# Substitutions in a minibinder against D-aminoacyl-tRNA deacylase

A tryptophan sits in a loop of the D-aminoacyl-tRNA deacylase from Actinomycetes, a few residues before a pair of prolines, and a 73-residue helical minibinder is modelled against this stretch. All structures here are computed, and designs are judged by prediction rather than by measured affinity.

Target: MRAVVQRVSSASVTVDGTTVGAIDEPGLLVLVGVTHTDTPAEAARLAAKLWGLRILSGEKSCSDIGAPLLVVSQFTLYGDTRKGRRPTWQAAAPGPVAEPLVEAVCAELRGLGAHVETGVFGADMKVGLTNDGPITLVLEI

Starting binder: GEEREELIQDIYDEFHILIYGLPISKFEDILAKMLKKYPDNKDIVLEAFAKYAKLSGLSDEEIQRTMDRALRQ

A model of the two together, with the target as the first chain:
Amino acid sequence: MRAVVQRVSSASVTVDGTTVGAIDEPGLLVLVGVTHTDTPAEAARLAAKLWGLRILSGEKSCSDIGAPLLVVSQFTLYGDTRKGRRPTWQAAAPGPVAEPLVEAVCAELRGLGAHVETGVFGADMKVGLTNDGPITLVLEI
Amino acid sequence: GEEREELIQDIYDEFHILIYGLPISKFEDILAKMLKKYPDNKDIVLEAFAKYAKLSGLSDEEIQRTMDRALRQ
């Protein structure tokens, strides 16, 4: 399971011009990619990692200050760019496998006490953010 | 060969993009669309679909029924 995590002062997801998820306070924007071998165990480990990462102001975690997370599925994190100019996507899990695992990340975070906002799985999403740092991390679980 | 394998991979990736976020109940209609898009390569389209559907959790029987229905459209 892969994630790209950005510290944000704000973030939002729009689909067809409608906001479907947003955070308007300091928190994390999280892009999540799922591979074929991922299980609910990877989702739980990612959720715990996200909740406890001390990358907010003052070396605080989301768990320290109750900061929200905006979690968005992004299968292109498993894009293979090593051959030619066109990425391939075969390392990314198909939608019926990926969707419940992205939902499991969100459910695990909510079970830990997080405020979790989401996009719409598989939709043509426009993701807006202000990276406040900047801080960007790539996580491999 | 290598050329056939590359085409299977390209069509698989096209399925991945088109189907991502859709329920399994929509797989037949997307497959039918892809069969019409590539009328000279239907065997390769079916092979790419079967790979995607198997990884999606469909049984061999469900895959065969879906392919049969899509070919009749």

Substituted residues always belong to the binder, and the partners they touch to the target.

## Tyrosine 20 to valine, tyrosine 52 to leucine

Tyr20, on helix 1, packs against Phe75, Pro94, Gly95, Ala98, Phe121 and Gly122. Tyr52, on helix 3, touches Pro94 and hydrogen-bonds to the Gly95 backbone. This design is a far poorer predicted binder than the start. It has no reliable placement on the target, perhaps because two anchoring rings disappear together.

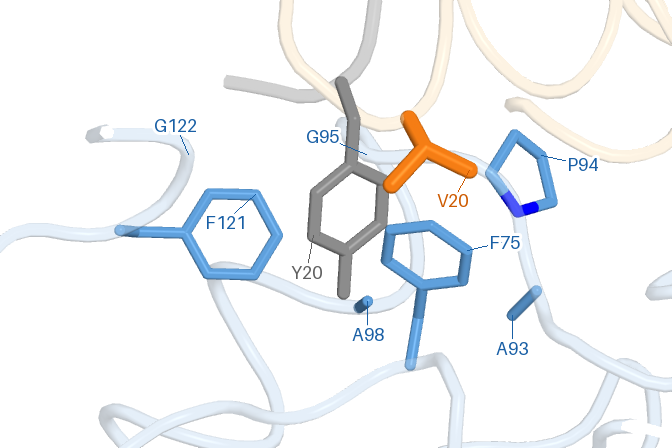
Tyrosine 20 to valine near Phe75, Pro94 and Phe121, with the old side chain gray, the new one orange and target residues blue. Each close-up shows one of several predicted models, with close polar atoms joined by dashes; some don't hold up in repeat predictions, and the text doesn't count them.

## Histidine 16 to methionine, leucine 55 to lysine

His16, on helix 1, touches Ala92 and hydrogen-bonds to the Ala93 backbone, while Leu55, on helix 3, rests against His36 and Pro94. The pair is expected to enhance affinity and is carried forward. Met16 gives up the hydrogen bond but reaches Phe75 and Pro94 as well as Ala92, a nonpolar patch that plausibly suits it. Lys55 keeps leucine's partners.

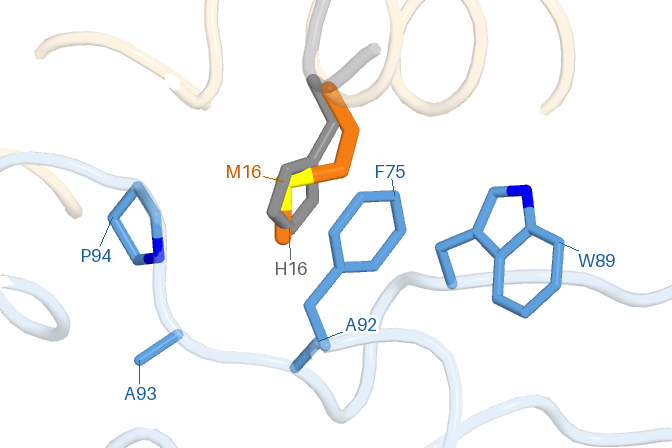
Histidine 16 to methionine beside Phe75, Ala92 and Pro94.

## Lysine 55 to leucine

Lys55 lies against His36 and Pro94. Restoring leucine comes out ahead in the prediction and is kept. The partners are unchanged, though leucine may cover the proline a little better. With only Met16 now differing from the start, the earlier gain can be credited to methionine.

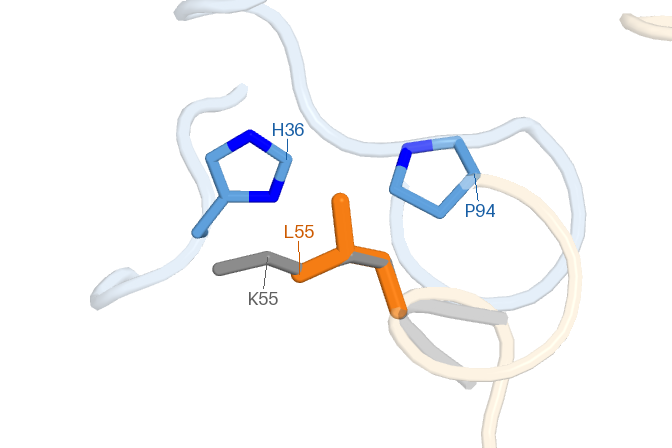
Lysine 55 to leucine beside His36 and Pro94.

## Glutamine 9 to asparagine, isoleucine 19 to glycine

On helix 1, Gln9 touches Gln90, and Ile19 has no persistent partner. Together the substitutions are predicted to stabilize the complex, making this the best design so far. Asn9 touches Gln90 and hydrogen-bonds to it through the backbone. The binder's Glu6 gains a salt bridge to Lys83 and Met16 reaches Ala93, while Tyr52 loses its hydrogen bond and Ser56 leaves Pro94. Gly19 touches nothing, so the binder may simply settle differently.

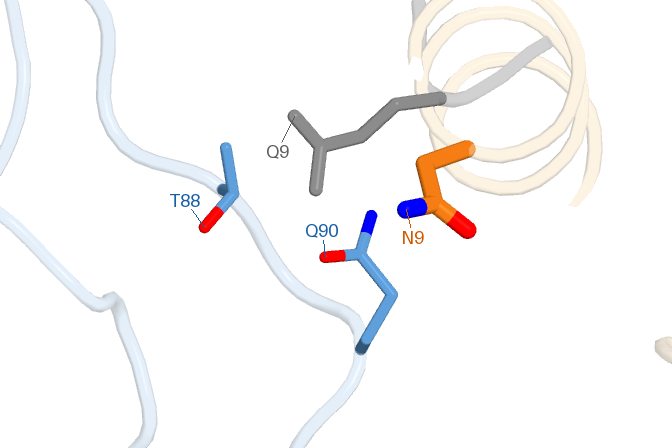
Glutamine 9 to asparagine near Thr88 and Gln90.

## Tyrosine 12 to leucine, tyrosine 52 to glutamine

Tyr12, on helix 1, leans on Gln90, and Tyr52 on Pro94. Replacing both is expected to reduce affinity sharply. Leu12 loses steady contact and Gln52 only grazes Pro94. The Glu6 salt bridge goes too, as does Met16's hold on Ala92 and Ala93. One or both rings probably brace the binder against the loop.

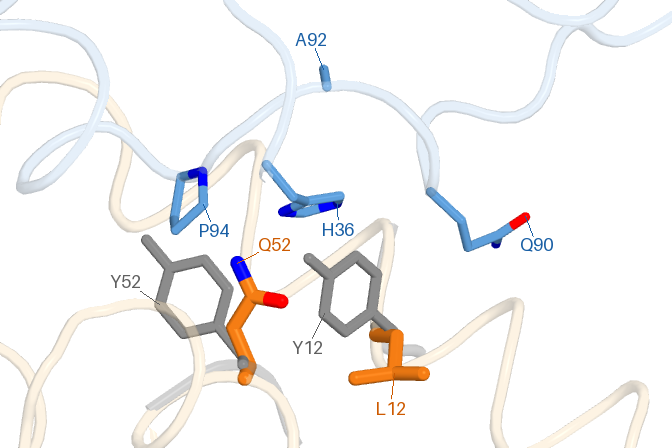
Tyrosine 12 to leucine and tyrosine 52 to glutamine, with Gln90, Ala92 and Pro94.

## Serine 56 to leucine

Ser56, on helix 3, sits against Pro96. Leucine is computed to be strongly unfavorable. It touches both Pro94 and Pro96, so lost contact is not the explanation. More likely the space is too tight for it.

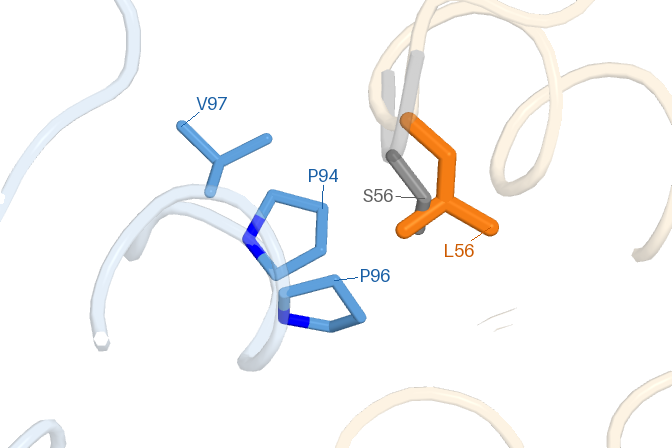
Serine 56 to leucine beside Pro94, Pro96 and Val97.

## Asparagine 9 to glutamine

Asn9 packs against Gln90 and makes a backbone hydrogen bond to it. Glutamine leaves predicted affinity about the same, and asparagine stays. Both interactions survive, hinting that the earlier gain owes more to Gly19 than to Asn9, though the contacts do not show how.

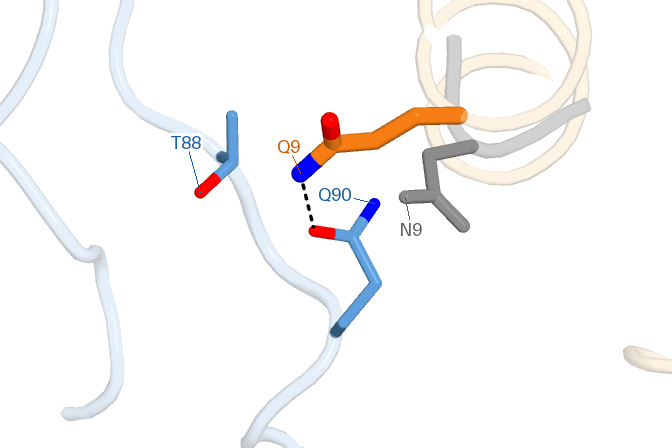
Asparagine 9 to glutamine near Thr88 and Gln90.

## Asparagine 9 to lysine

Here Asn9, the partner of Gln90, gives way to a charged residue. The prediction hardly moves, and lysine is not adopted. Packing and hydrogen bond both persist, as one would expect of a bond made by the main chain.

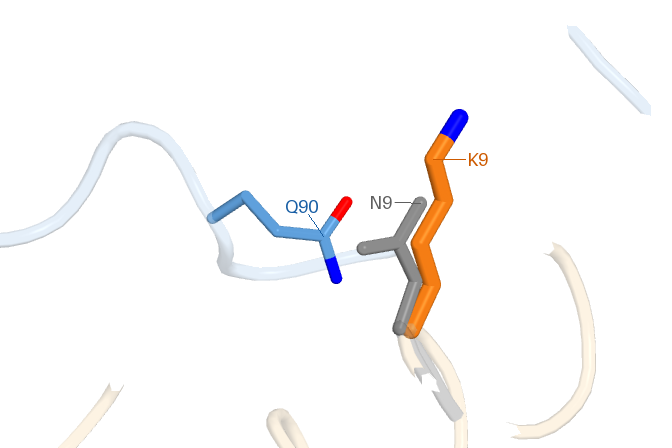
Asparagine 9 to lysine beside Gln90.

## Tyrosine 20 to phenylalanine

In the best design so far, Tyr20 touches Phe75, Pro94, Gly95, Ala98 and Phe121. Phenylalanine is an equivalent predicted binder, so tyrosine remains. The new ring keeps all these partners and adds Gly122, suggesting that the hydroxyl is dispensable.

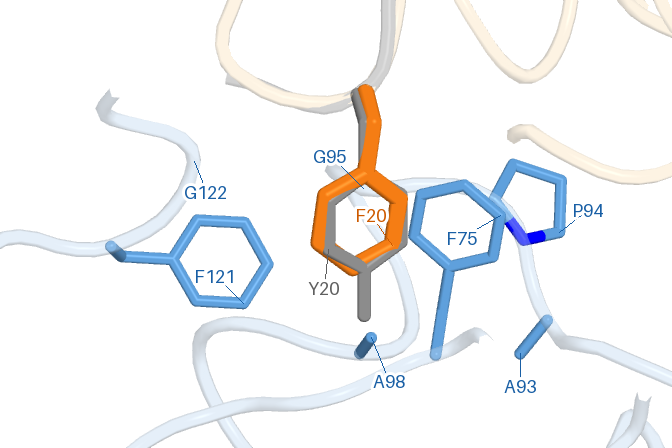
Tyrosine 20 to phenylalanine among Phe75, Pro94, Ala98 and Phe121.

## Tyrosine 20 to histidine, leucine 55 to tyrosine

Tyr20 spans the patch from Phe75 to Ala98, and Leu55 meets His36 and Pro94. This design comes out behind in the prediction. Tyr55 keeps its partners, but His20 touches only Phe75, Phe121 and Gly122, and Met16 slips off Phe75. A smaller, more polar ring may fill the patch poorly, though Tyr55 could share the blame.

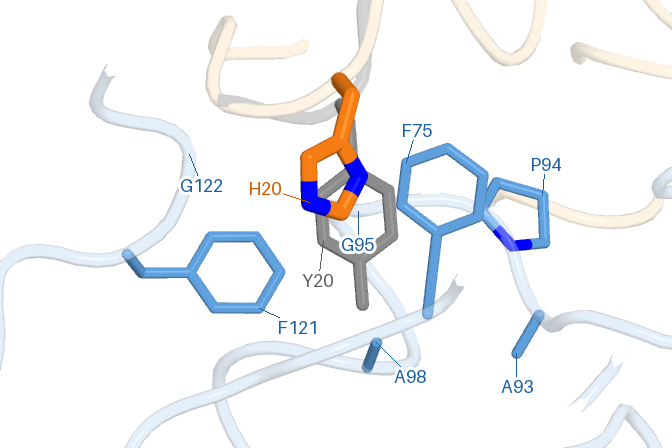
Tyrosine 20 to histidine near Phe75, Phe121 and Gly122.

## Arginine 4 to leucine, leucine 55 to lysine

Arg4, on helix 1, has no steady partner, while Leu55 touches His36 and Pro94. The pair is computed to be neutral and is not kept. Leu4 stays clear of the target, Lys55 keeps both partners, and Ser56 regains Pro94. Leucine's earlier advantage at 55 may therefore depend on context.

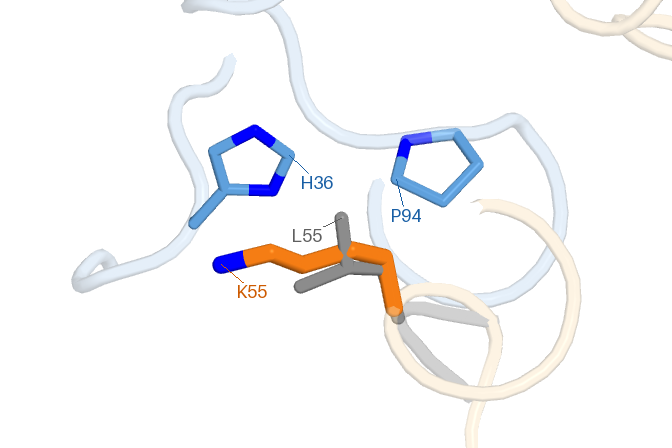
Leucine 55 to lysine beside His36 and Pro94.

## Isoleucine 17 to aspartate, tyrosine 20 to leucine

Ile17, on helix 1, packs against Trp89, and Tyr20 against the patch around Phe75. The substitutions are predicted to destabilize the complex. Asp17 loses the tryptophan, and Leu20 retreats to Phe75, Phe121 and Gly122. Either loss of nonpolar packing could be responsible.

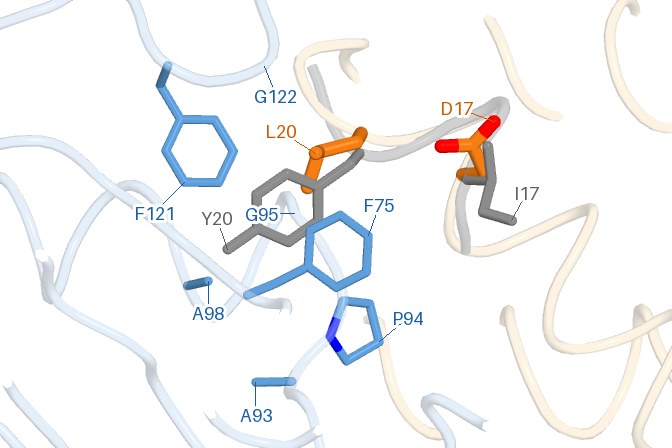
Tyrosine 20 to leucine and isoleucine 17 to aspartate, with Phe75, Pro94 and Phe121.

## Aspartate 60 to glutamate

Asp60, on helix 4, makes no lasting contact with the target. Glutamate has no clear effect on predicted affinity and is dropped. It carries the same charge and likewise finds no partner.

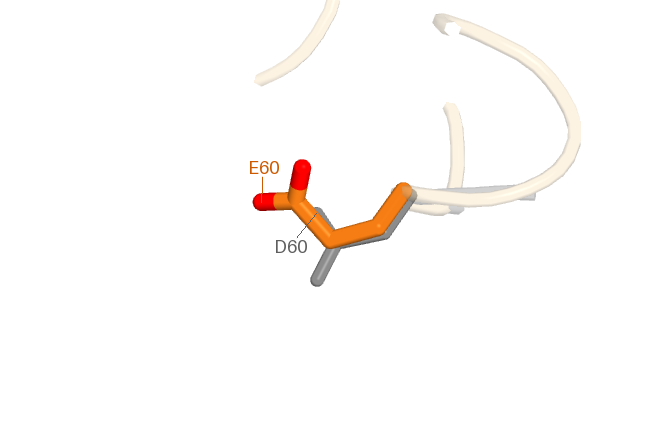
Aspartate 60 to glutamate, with no target residue close enough to draw.

## Aspartate 13 to serine, methionine 16 to lysine

Asp13, on helix 1, packs against Thr88 and Trp89 and hydrogen-bonds to Gln90 and the Trp89 backbone. Met16 covers Phe75, Ala92, Ala93 and Pro94. The result is a much poorer predicted binder, with no dependable docking arrangement. Serine may be too short for those bonds, and lysine brings charge to a nonpolar patch, but the two effects cannot be separated.

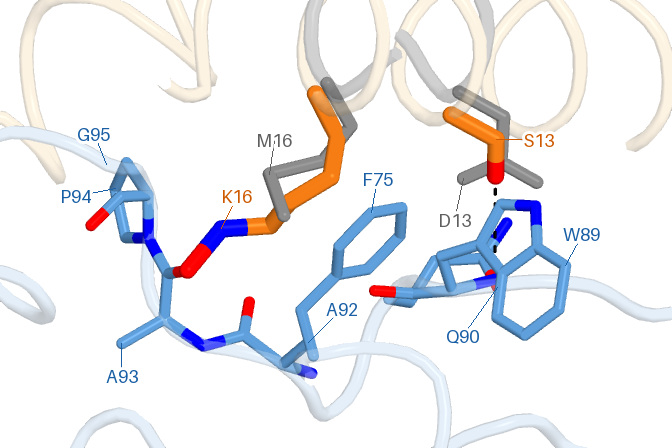
Methionine 16 to lysine and aspartate 13 to serine, with Phe75, Trp89, Gln90 and Pro94.

## Tyrosine 20 to threonine

Tyr20 bridges Phe75 and Phe121 to Pro94, Gly95 and Ala98. Threonine is expected to reduce affinity. It reaches only Phe75 and Gly122, and since it is the sole change, it supports the idea that this position needs a large side chain.

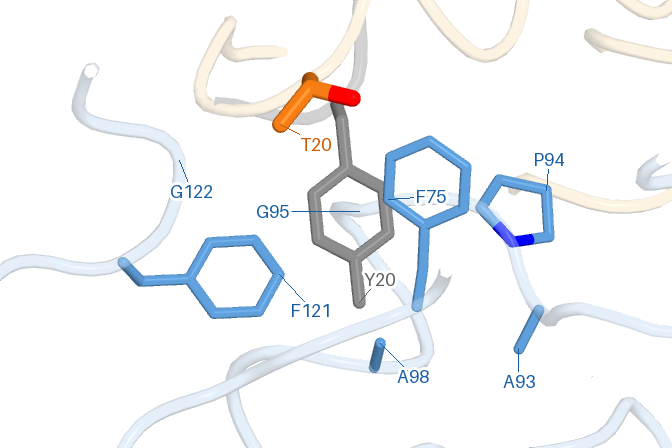
Tyrosine 20 to threonine near Phe75, Pro94 and Gly122.

## Methionine 67 to isoleucine

Met67, on helix 4, lies outside the interface. Isoleucine comes out level in the prediction and is not retained. It too has no steady partner on the target.

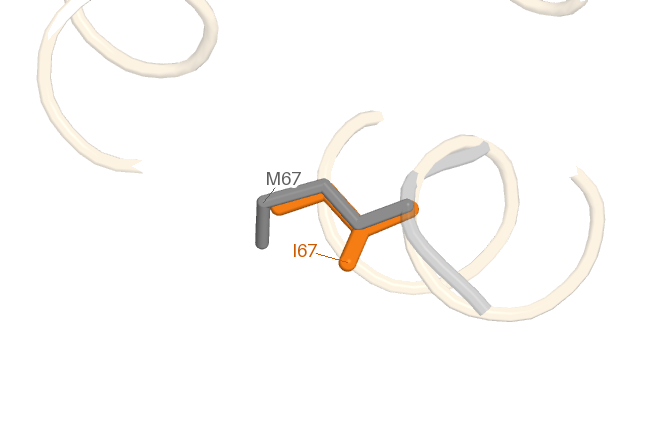
Methionine 67 to isoleucine, with no target residue in range.

## Tyrosine 12 to aspartate, leucine 55 to tryptophan

Tyr12 rests on Gln90, and Leu55 on His36 and Pro94. The combination is computed to be highly unfavorable. Both new residues keep those partners, and Tyr20 gains a hydrogen bond to Ser73, but Asn9 loses Gln90 and Glu6 loses Lys83. The lost ring or the added bulk may pull the start of helix 1 away from the target.

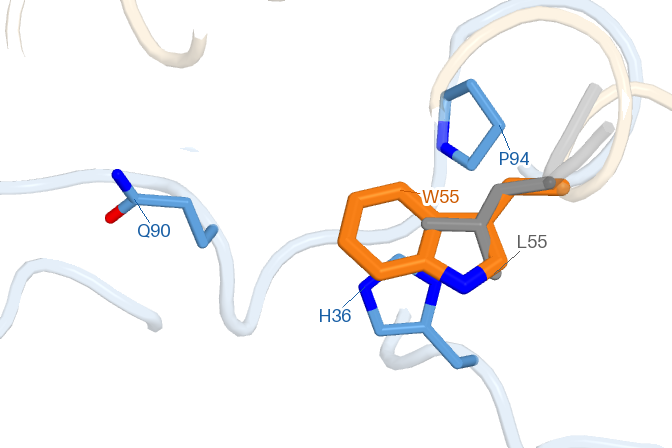
Leucine 55 to tryptophan, with His36, Gln90 and Pro94.

## What the target wants

The best design overall carries glutamine 9 to asparagine, histidine 16 to methionine and isoleucine 19 to glycine. It is a far better predicted binder than the start, with a confidently modelled interface.

Final binder: GEEREELINDIYDEFMILGYGLPISKFEDILAKMLKKYPDNKDIVLEAFAKYAKLSGLSDEEIQRTMDRALRQ

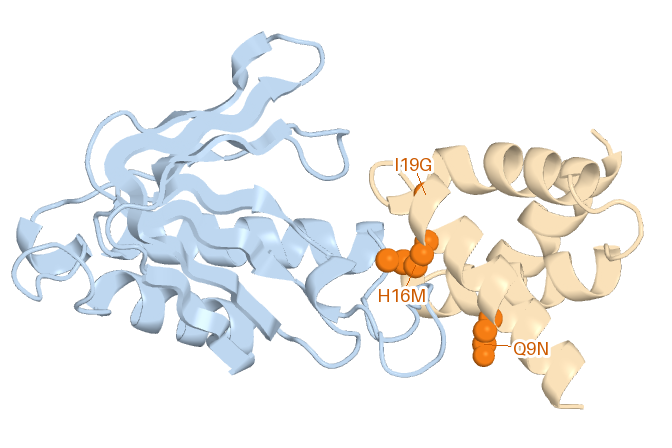
The final complex, with the target pale blue, the binder pale orange and side chains that differ from the start as orange spheres.

The predictions favor nonpolar packing around the target's Phe75 and Pro94, with methionine at binder position 16 and tyrosine or phenylalanine at 20. Near the target's prolines they favor a small residue at 56, tyrosine at 52, and leucine or perhaps lysine at 55. The binder's Ile24 and Phe27 also cover Pro96 but are untested.

Along the Trp89 loop, the favored design keeps Tyr12, Asp13 and Ile17, although these, like Tyr52, are only replaced in pairs. Its Glu6 and Asp10 form salt bridges with the target's Lys83 and Arg86. Position 9 accepts asparagine, glutamine or lysine, and Gly19 may help indirectly.

The predictions argue against shrinking the ring at 20 or putting leucine's bulk at 56. Less certainly, they disfavor charge at 12, 16 or 17 and large aromatics at 55.